Refining a nanobody against a bacterial GNAT family N-acetyltransferase

The target is a bacterial GNAT family N-acetyltransferase: MKQYRIDELRPKDHEEIKAYFEERFGSSQMEGVYWIPLDPDLLDEVQAAHAECQPFYFAVVLQPTTISFEFLIRTRNRVRCDCIRYANDAQRDSIIHFADSIFETLKILT

The starting nanobody, numbered sequentially along the chain: QVQLVESGGGLVQVGGSLRLSCVVSGSPSYIWKMGWYRQAPGKRREMVADIRFDGSTNYAGSVKGRFTISRDNAKKTSYLQMNNVKPEDTGVYYCRLFSVKDYWGQGTQVTVSS

Predicted complex (target, then binder):
């Protein structure tokens, strides 16, 4: 599984999500893309050993009617590295929990 | 339960300095950003400064160059160093934690006297 995706966002939902993400993570450098820091306690063995690559992130892609939580774990310090990989089970569950908690907080029907 | 506890408020003379602290207790899922807000009597609560997980900062124009926000991630603490204070800095200062939900402290009074 490469992403956790929610379709059919209402315009109100999109506006609320955008404001929420911008307030916490800043305006997106690429339209609709937000970089979310991964909890350091969830780093896998390779990621934890790569201090120069830390912190690690996952992307949230917000579009007018969809939102996708990407499971590819990345660093902003390297273009290529073996620490860039898809989330393991614990990391993926954490990303889904993150998404669902935001939807609950913003009262977004999914 | 997540709680925010401010300290360091009090009386300070114009041109003086004061350091506010905010300690996060409990186990919040995320501490993405911490901020300081203030409210003067009869006015709305306004942002003073905030600091993100990566250390990047943002300041209200009225305090830029005089106030410095910092954070200690290991201690789950945010600091607001207030230098060269002015009468218009008087108010209740609130700590804010930007997690999945917003958490607020109880506020600490800062009074700038001439």
């Amino acid at each position: 599984m490469k992403q956790y995706r929610i379709d059919e966002l209402r315009p109100k939902d999109h506006e609320e999500i955008k404001a929420y993400f911008e307030e916490r993570f800043g305006s997106s450098q690429m339209e609709g893309v937000y970089w979310i820091p991964l909890d350091p306690d969830l780093l896998d063995e390779v990621q934890a050993a790569h201090a120069e690559c830390q912190p690690f992130y996952f992307a949230v892609v917000l579009q007018p009617t969809t939102i996708s939580f990407e499971f590819l774990i990345r660093t902003r310090n390297r273009v290529r590295c073996d620490c860039i990989r898809y989330a393991n089970d614990a990391q993926r569950d954490s990303i889904i929990h993150f998404a669902d908690s935001i939807f609950e907080t913003l009262k977004i029907l999914t | 339960q997540v709680q925010l506890v401010e300290s360091g408020g009090g009386l300070v003379q114009v041109g003086g300095s004061l350091r506010l602290s905010c300690v996060v207790s409990g186990s919040p899922s995320y501490i993405w950003k911490m901020g300081w807000y203030r409210q003067a009597p009869g006015k709305r609560r306004e942002m003073v400064a905030d600091i993100r997980f990566d250390g990047s900062t943002n300041y209200a124009g009225s305090v830029k160059g005089r106030f410095t926000i910092s954070r200690d991630n290991a201690k789950k603490t945010s600091y607001l160093q207030m230098n060269n204070v002015k009468p218009e800095d008087t108010g209740v200062y609130y700590c804010r934690l930007f997690s999945v939900k917003d958490y607020w402290g109880q506020g600490t009074q800062v009074t700038v006297s001439s």

All structures and outcomes described here are computed predictions, and none comes from an experiment.

The first mutant combines W32L in CDR1 with K101G in CDR3. Computed binding is about the same, so the starting design remains the reference, the best design so far. Leu32 keeps the tryptophan's packing against target Arg24, Phe25 and Pro37 but loses target Phe98, while position 101 only grazes the target either way. Binder Tyr30 gains contacts with target Ile36, Phe58 and Ser94, and binder Arg96 loses its salt bridge to target Glu23. These gains and losses may cancel.

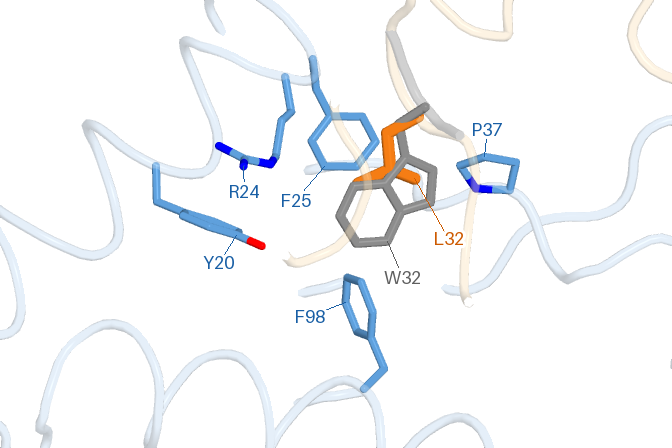
W32L, with the old side chain gray, the new one orange, and target Tyr20, Arg24, Phe25, Pro37 and Phe98 blue. The close-ups each come from a single predicted structure, whose polar contacts are dashed; the text goes by what most predictions agree on, which may be fewer bonds.

Next comes S99T in CDR3, which is computed to be favorable and gives a new reference. Threonine keeps serine's backbone hydrogen bond to target Arg24. The new contacts appear in CDR1, where binder Tyr30 settles against target Pro37, Asp39 and Pro40, so the added methyl group may act indirectly on how the nanobody sits.

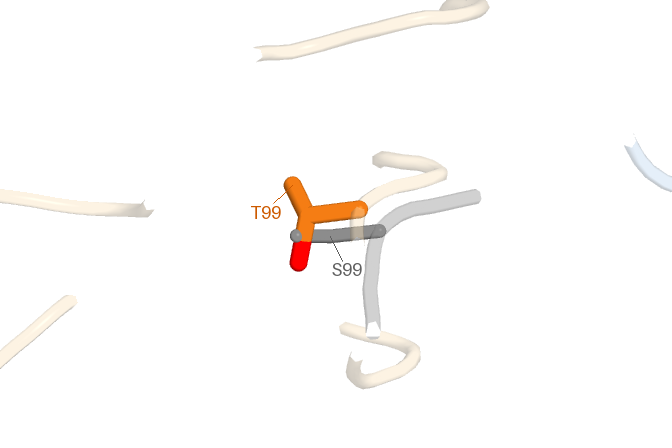
A close view of S99T in the binder.

Y30F, W32L and K33Y in CDR1 are then joined by R96N in CDR3. Computed binding goes down sharply, and the reference stays. The mutant has no reliable pose from which to read contacts. It gives up both Lys33, which hydrogen-bonds to the backbone of target Glu23, and Arg96, which pairs with that residue's charge. Losing positive groups beside a glutamate is a plausible cost, though no change is isolated.

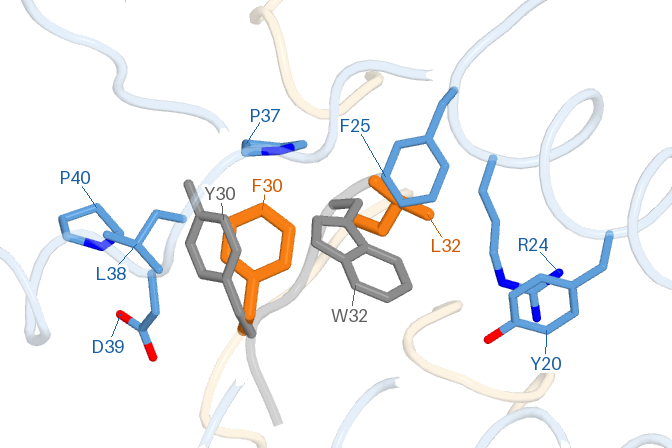
Y30F and W32L overlaid on the reference pose, near target Arg24, Phe25, Pro37 and Pro40.

W32K, made alone, gives a far poorer predicted binder with no dependable placement, and it is dropped. In the reference, Trp32 lies against target Arg24, Phe25, Pro37 and Phe98. Lysine would bring a positive charge into this largely nonpolar patch, next to an arginine, which probably explains the result.

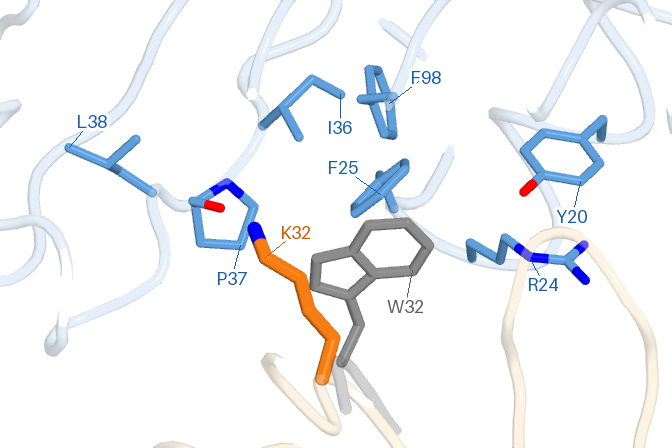
W32K overlaid on the reference pose, among target Arg24, Phe25, Pro37 and Phe98.

The next mutant carries S29N, W32Y and M34L in CDR1, along with the reversion T99S. It outperforms the reference in silico, and all four changes carry forward. Tyr32 keeps a ring against target Phe25, Pro37 and Phe98, though it leaves Arg24. Asn29 merely brushes target His97, Leu34 makes no lasting contact, and Ser99 retains the backbone bond. Binder Arg96 also no longer sits near the like charge of target Arg24. A better-fitting ring and less repulsion could both contribute, but the credit belongs to the set.

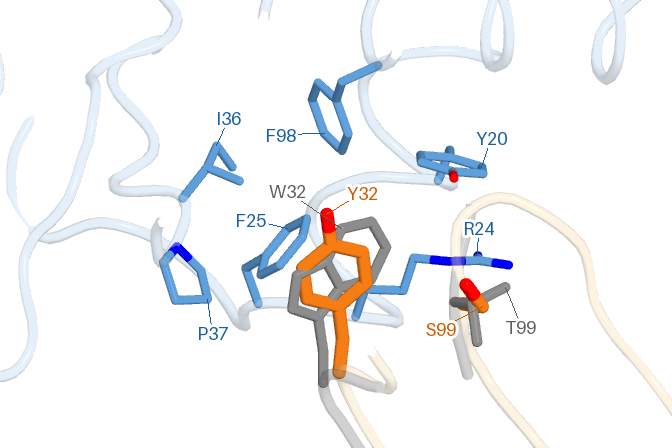
W32Y and T99S, with target Arg24, Phe25, Pro37 and Phe98.

Pairing N29L with F98M in CDR3 is expected to hurt badly, so neither is kept. Position 29 stays peripheral, now skimming target Asp39. Met98 rests on target Glu23 and Arg24 as the binder's Phe98 does. Elsewhere, binder Arg52 gains packing with target Phe25, while binder Phe53 loses target Tyr57. These modest shifts do not account for so large a drop.

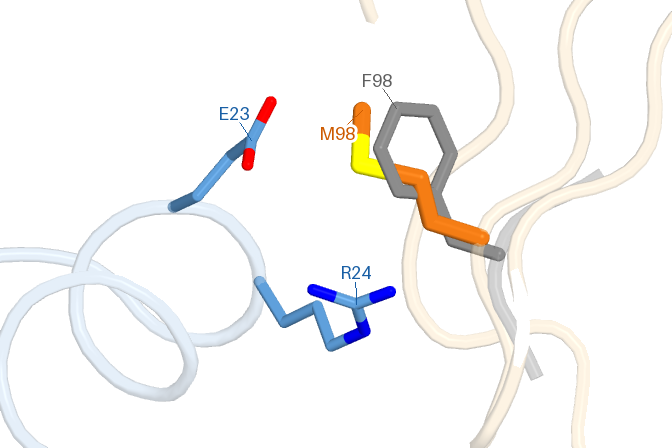
The binder's F98M beside target Glu23 and Arg24.

With Y30L and K101G, computed binding goes up, and this mutant becomes the reference. Leu30 holds on to target Pro37 but lacks tyrosine's contacts with Asp39 and Pro40. Where Lys101 hardly meets the target, Gly101 forms a backbone hydrogen bond to target Arg24, perhaps because glycine allows more backbone conformations. Binder Tyr32 now reaches that arginine too, and binder Lys33 lies against target Glu23, taking over the salt bridge from binder Arg96. Some packing with target Tyr57 and Phe98 is lost. K101G also appears in the neutral first mutant, so it cannot be credited alone.

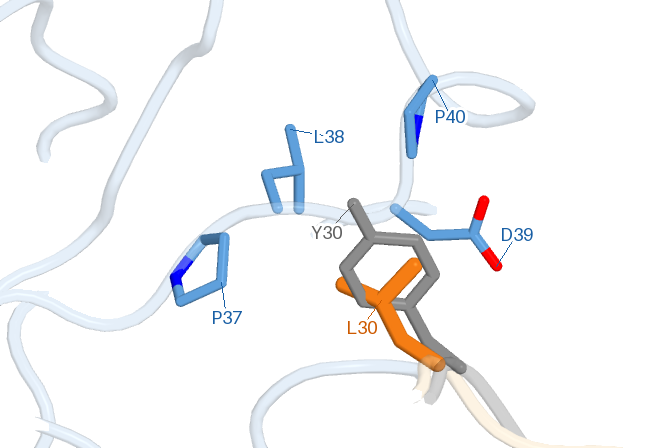
Y30L next to target Pro37, Leu38, Asp39 and Pro40.

Y32K together with F98Y is computed to be strongly unfavorable and is discarded. No trustworthy pose emerges. Lysine again replaces a ring facing target Phe25, Pro37 and Phe98, and the result for W32K suggests that this could be enough. The effect of the hydroxyl added at binder position 98 cannot be separated out.

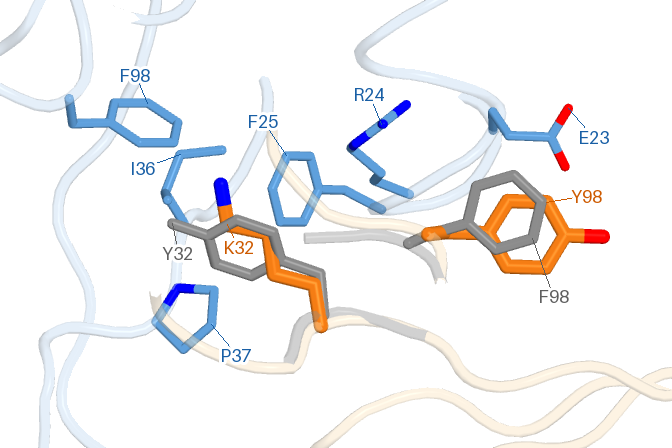
Y32K and F98Y overlaid on the reference pose, with target Glu23, Arg24, Phe25 and Pro37.

F98I on its own underperforms in silico by a wide margin, so the binder keeps Phe98. Isoleucine still touches target Glu23 and Arg24, but binder Lys33 stops packing against that glutamate, and binder Arg52 loses its hydrogen bond to the backbone of target Glu22. Relief of a like-charge approach between binder Asp50 and target Glu23 does not compensate. A flat ring may support the neighboring contacts better than an aliphatic chain, which would fit F98M as well.

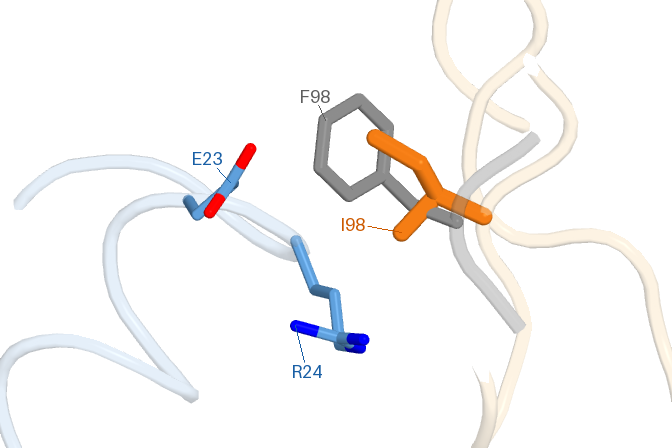
The binder's F98I with target Glu23 and Arg24.

A mutant spanning all three loops carries L30M, R52K, F98Y and D102L. It is a poorer predicted binder and is set aside. Met30 extends to target Asp39 and Pro40, and Leu102 adds packing with target Glu23 and Arg24. However, Tyr98 loses target Arg24, and binder Lys33 loses its salt bridge. Lys52 bonds only to the backbone of target Phe25, whereas arginine lies against that residue and bonds to the backbone from Glu22 to Arg24. The added packing apparently cannot offset these losses.

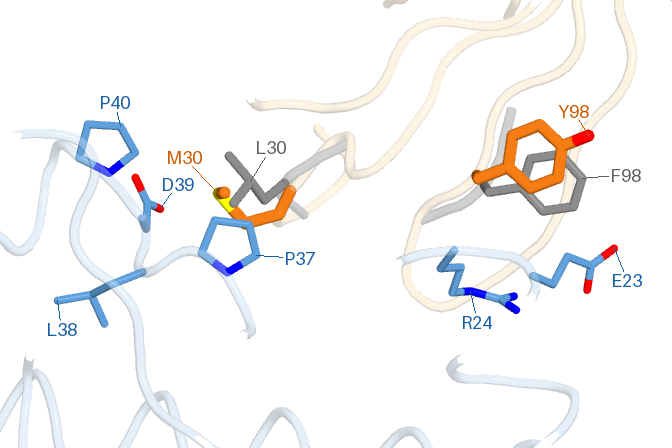
L30M and F98Y, with target Glu23, Arg24, Pro37, Asp39 and Pro40.

When Y32R accompanies S99T, computed binding goes down steeply, and the reference is unchanged. The mutant cannot be placed with confidence. Because S99T alone is favorable in the starting design, suspicion falls on Arg32, which, like lysine, would put a charge against the nonpolar patch around target Phe25.

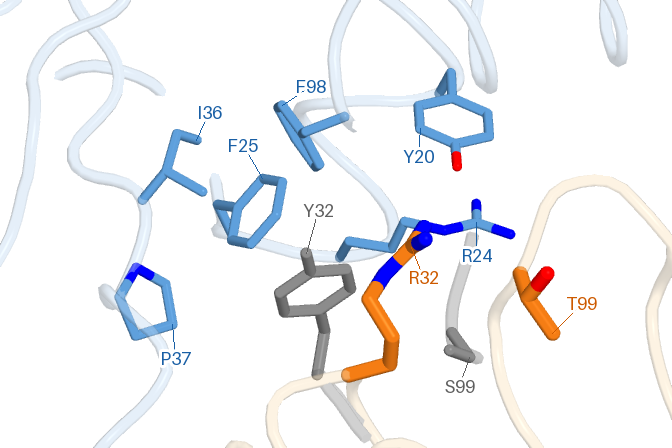
Y32R and S99T overlaid on the reference pose, near target Arg24, Phe25, Pro37 and Phe98.

In CDR2, R52S with D54G is expected to hurt greatly, and the pair is rejected. Ser52 retains none of arginine's contacts along target Glu22 to Phe25, probably because it is too short. Position 54 only trades a glancing touch on target Tyr57 for one on Pro55. The salt bridge to target Glu23 also passes from binder Lys33 back to Arg96, suggesting a disturbance beyond this loop.

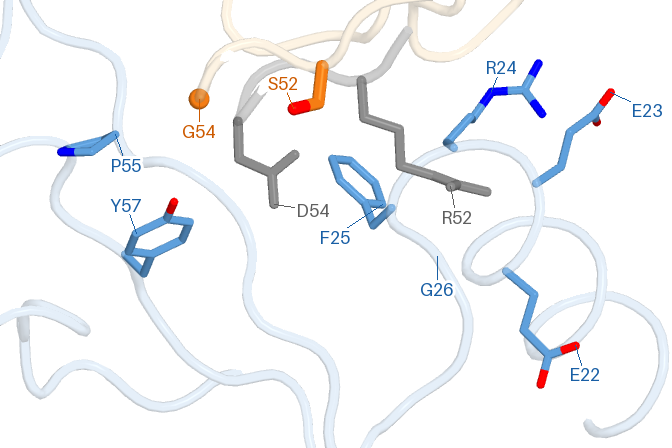
R52S and D54G, with target Glu22 through Gly26, Pro55 and Tyr57.

The single change L30W makes a much poorer predicted binder, so Leu30 stays. Leucine sits against target Pro37, while tryptophan makes only faint contact with target Pro37, Asp39 and Ser94. The large, rigid indole seems unable to settle here, despite offering more nonpolar surface.

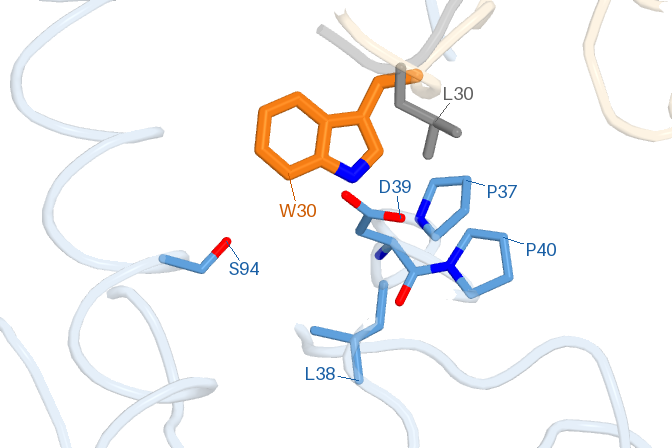
L30W near target Pro37, Asp39, Pro40 and Ser94.

Y32M, K33R, R52W and D102E together are computed to be highly unfavorable, and none is retained. The prediction settles on no clear pose. Positions 33 and 102 keep their charges, but position 32 loses its ring, and a bulky tryptophan replaces the arginine that follows the target backbone. Any of the four changes could contribute.

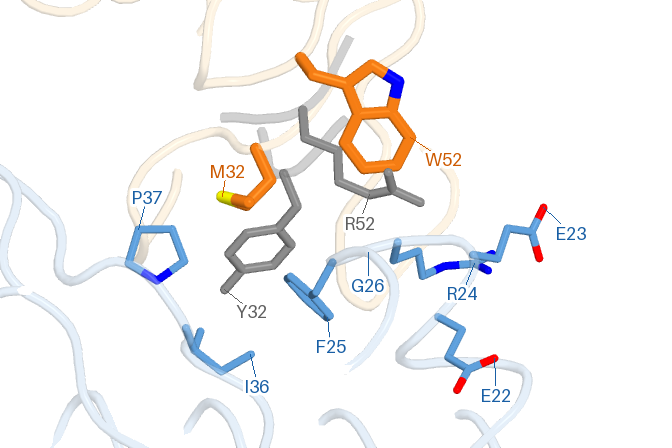
R52W and Y32M, with target Glu22 through Gly26, Ile36 and Pro37.

R52L by itself leaves computed binding essentially level, and the reference keeps Arg52. Leucine gives up the hydrogen bonds to the backbone of target Glu22, Glu23 and Arg24, yet still leans on target Phe25. That packing may matter more than the bonds, a reading consistent with the Lys52 and Ser52 mutants, which both lack it.

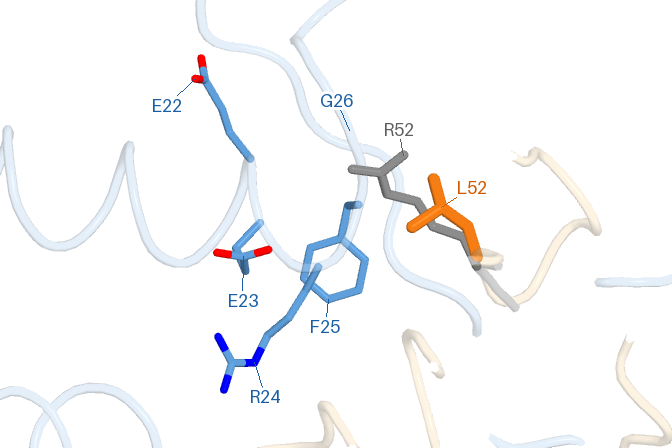
R52L beside target Glu22, Glu23, Arg24, Phe25 and Gly26.

Y32W restores the starting residue at that position. It underperforms heavily in silico, so Tyr32 remains. Tryptophan keeps all of tyrosine's partners and adds target Tyr20 and Ile36. As with F98I, though, binder Lys33 loses its packing with target Glu23, and binder Arg52 its bond to target Glu22. In this background the larger ring may nudge its neighbors out of place, so touching more of the target need not be a gain.

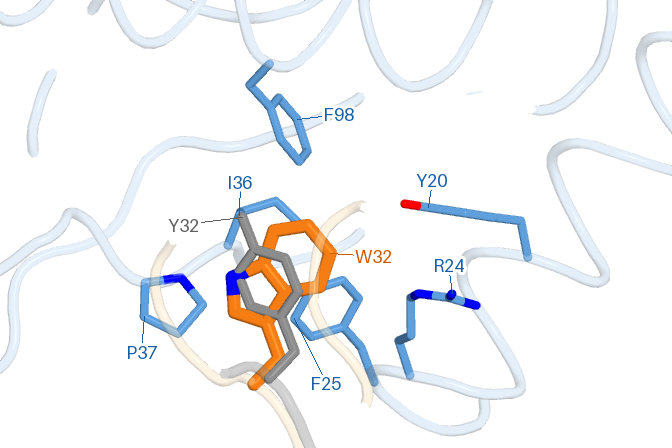
Y32W among target Tyr20, Arg24, Phe25, Ile36, Pro37 and Phe98.

Another mutant combines Y32E and K33Y with S99V and V100H. Computed binding goes far down, no credible pose is found, and the changes are dropped. Glu32 would place a charge on the nonpolar patch, and Tyr33 cannot form the salt bridge to target Glu23. The CDR3 changes might also disturb backbone bonds to target Tyr20 and Arg24, or the packing of binder Val100 against target Ser101.

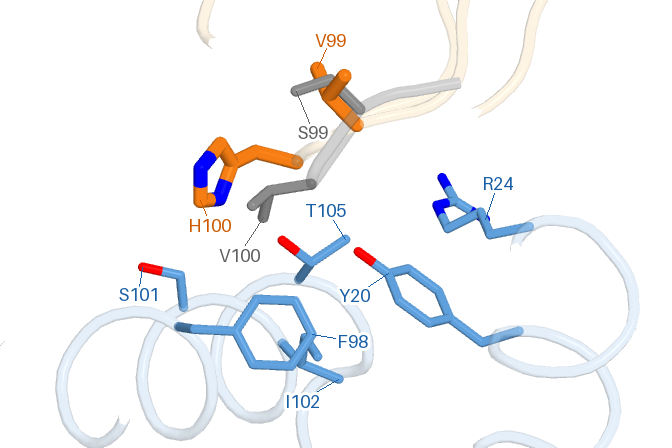
V100H and S99V overlaid on the reference pose, with target Tyr20, Arg24, Ser101 and Thr105.

The set K33I, R52S, F53Y and D54M is expected to hurt severely and is not adopted. Its placement on the target is uncertain. It removes the lysine paired with target Glu23, shortens the side chain lying on target Phe25, and adds a hydroxyl to the ring facing target Pro37 and Pro55. The individual costs remain unknown.

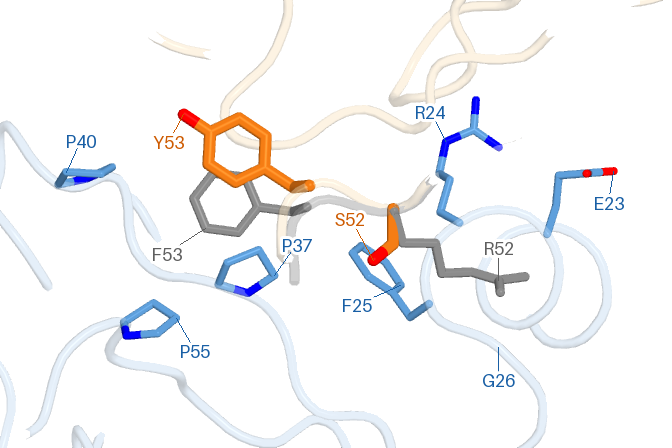
R52S and F53Y overlaid on the reference pose, near target Phe25, Pro37 and Pro55.

S99M with D102S, both in CDR3, yields a poorer predicted binder, and the reference stands. Met99 preserves the backbone hydrogen bond to target Arg24, and Ser102, like aspartate, only brushes that residue. The contacts offer no explanation for the decline.

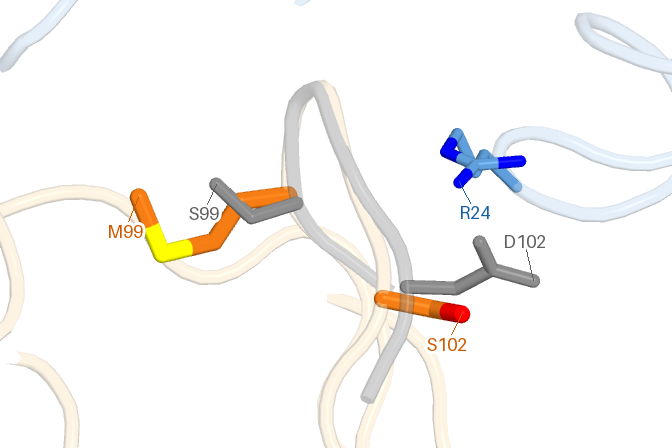
S99M and D102S beside target Arg24.

The best design overall carries S29N, Y30L, W32Y, M34L and K101G, and it is a far better predicted binder than the starting nanobody: QVQLVESGGGLVQVGGSLRLSCVVSGSPNLIYKLGWYRQAPGKRREMVADIRFDGSTNYAGSVKGRFTISRDNAKKTSYLQMNNVKPEDTGVYYCRLFSVGDYWGQGTQVTVSS

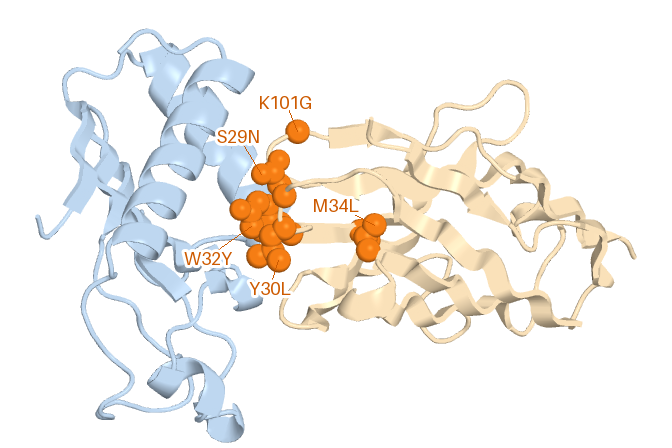
The whole final complex, with the target pale blue, the binder pale orange, and side chains that differ from the start as orange spheres.

The predictions favor a binder that covers the target's nonpolar patch of Phe25, Pro37 and Phe98 while gripping the helix at Glu23 and Arg24. Binder position 32 is central and does best with tyrosine. Tryptophan is much poorer in the final background, leucine is tolerated in an early pairing with K101G, and every mutant with a charge there fares badly. Leu30 and Phe53 complete the packing around target Pro37. Position 52 appears to need a side chain that rests on target Phe25, with arginine and leucine about equal.

Along the helix, the predictions favor binder Lys33 paired with target Glu23, and phenylalanine at binder position 98 against target Glu23 and Arg24. The binder's Ser99, Val100 and Gly101 make backbone hydrogen bonds to target Arg24, and compact side chains seem to suit this stretch. The changes to avoid, on this computed evidence, are a charge at 32, tryptophan at 30 and an aliphatic replacement at 98. Serine at 52 and replacement of Lys33 also look risky, although they appear only alongside other changes.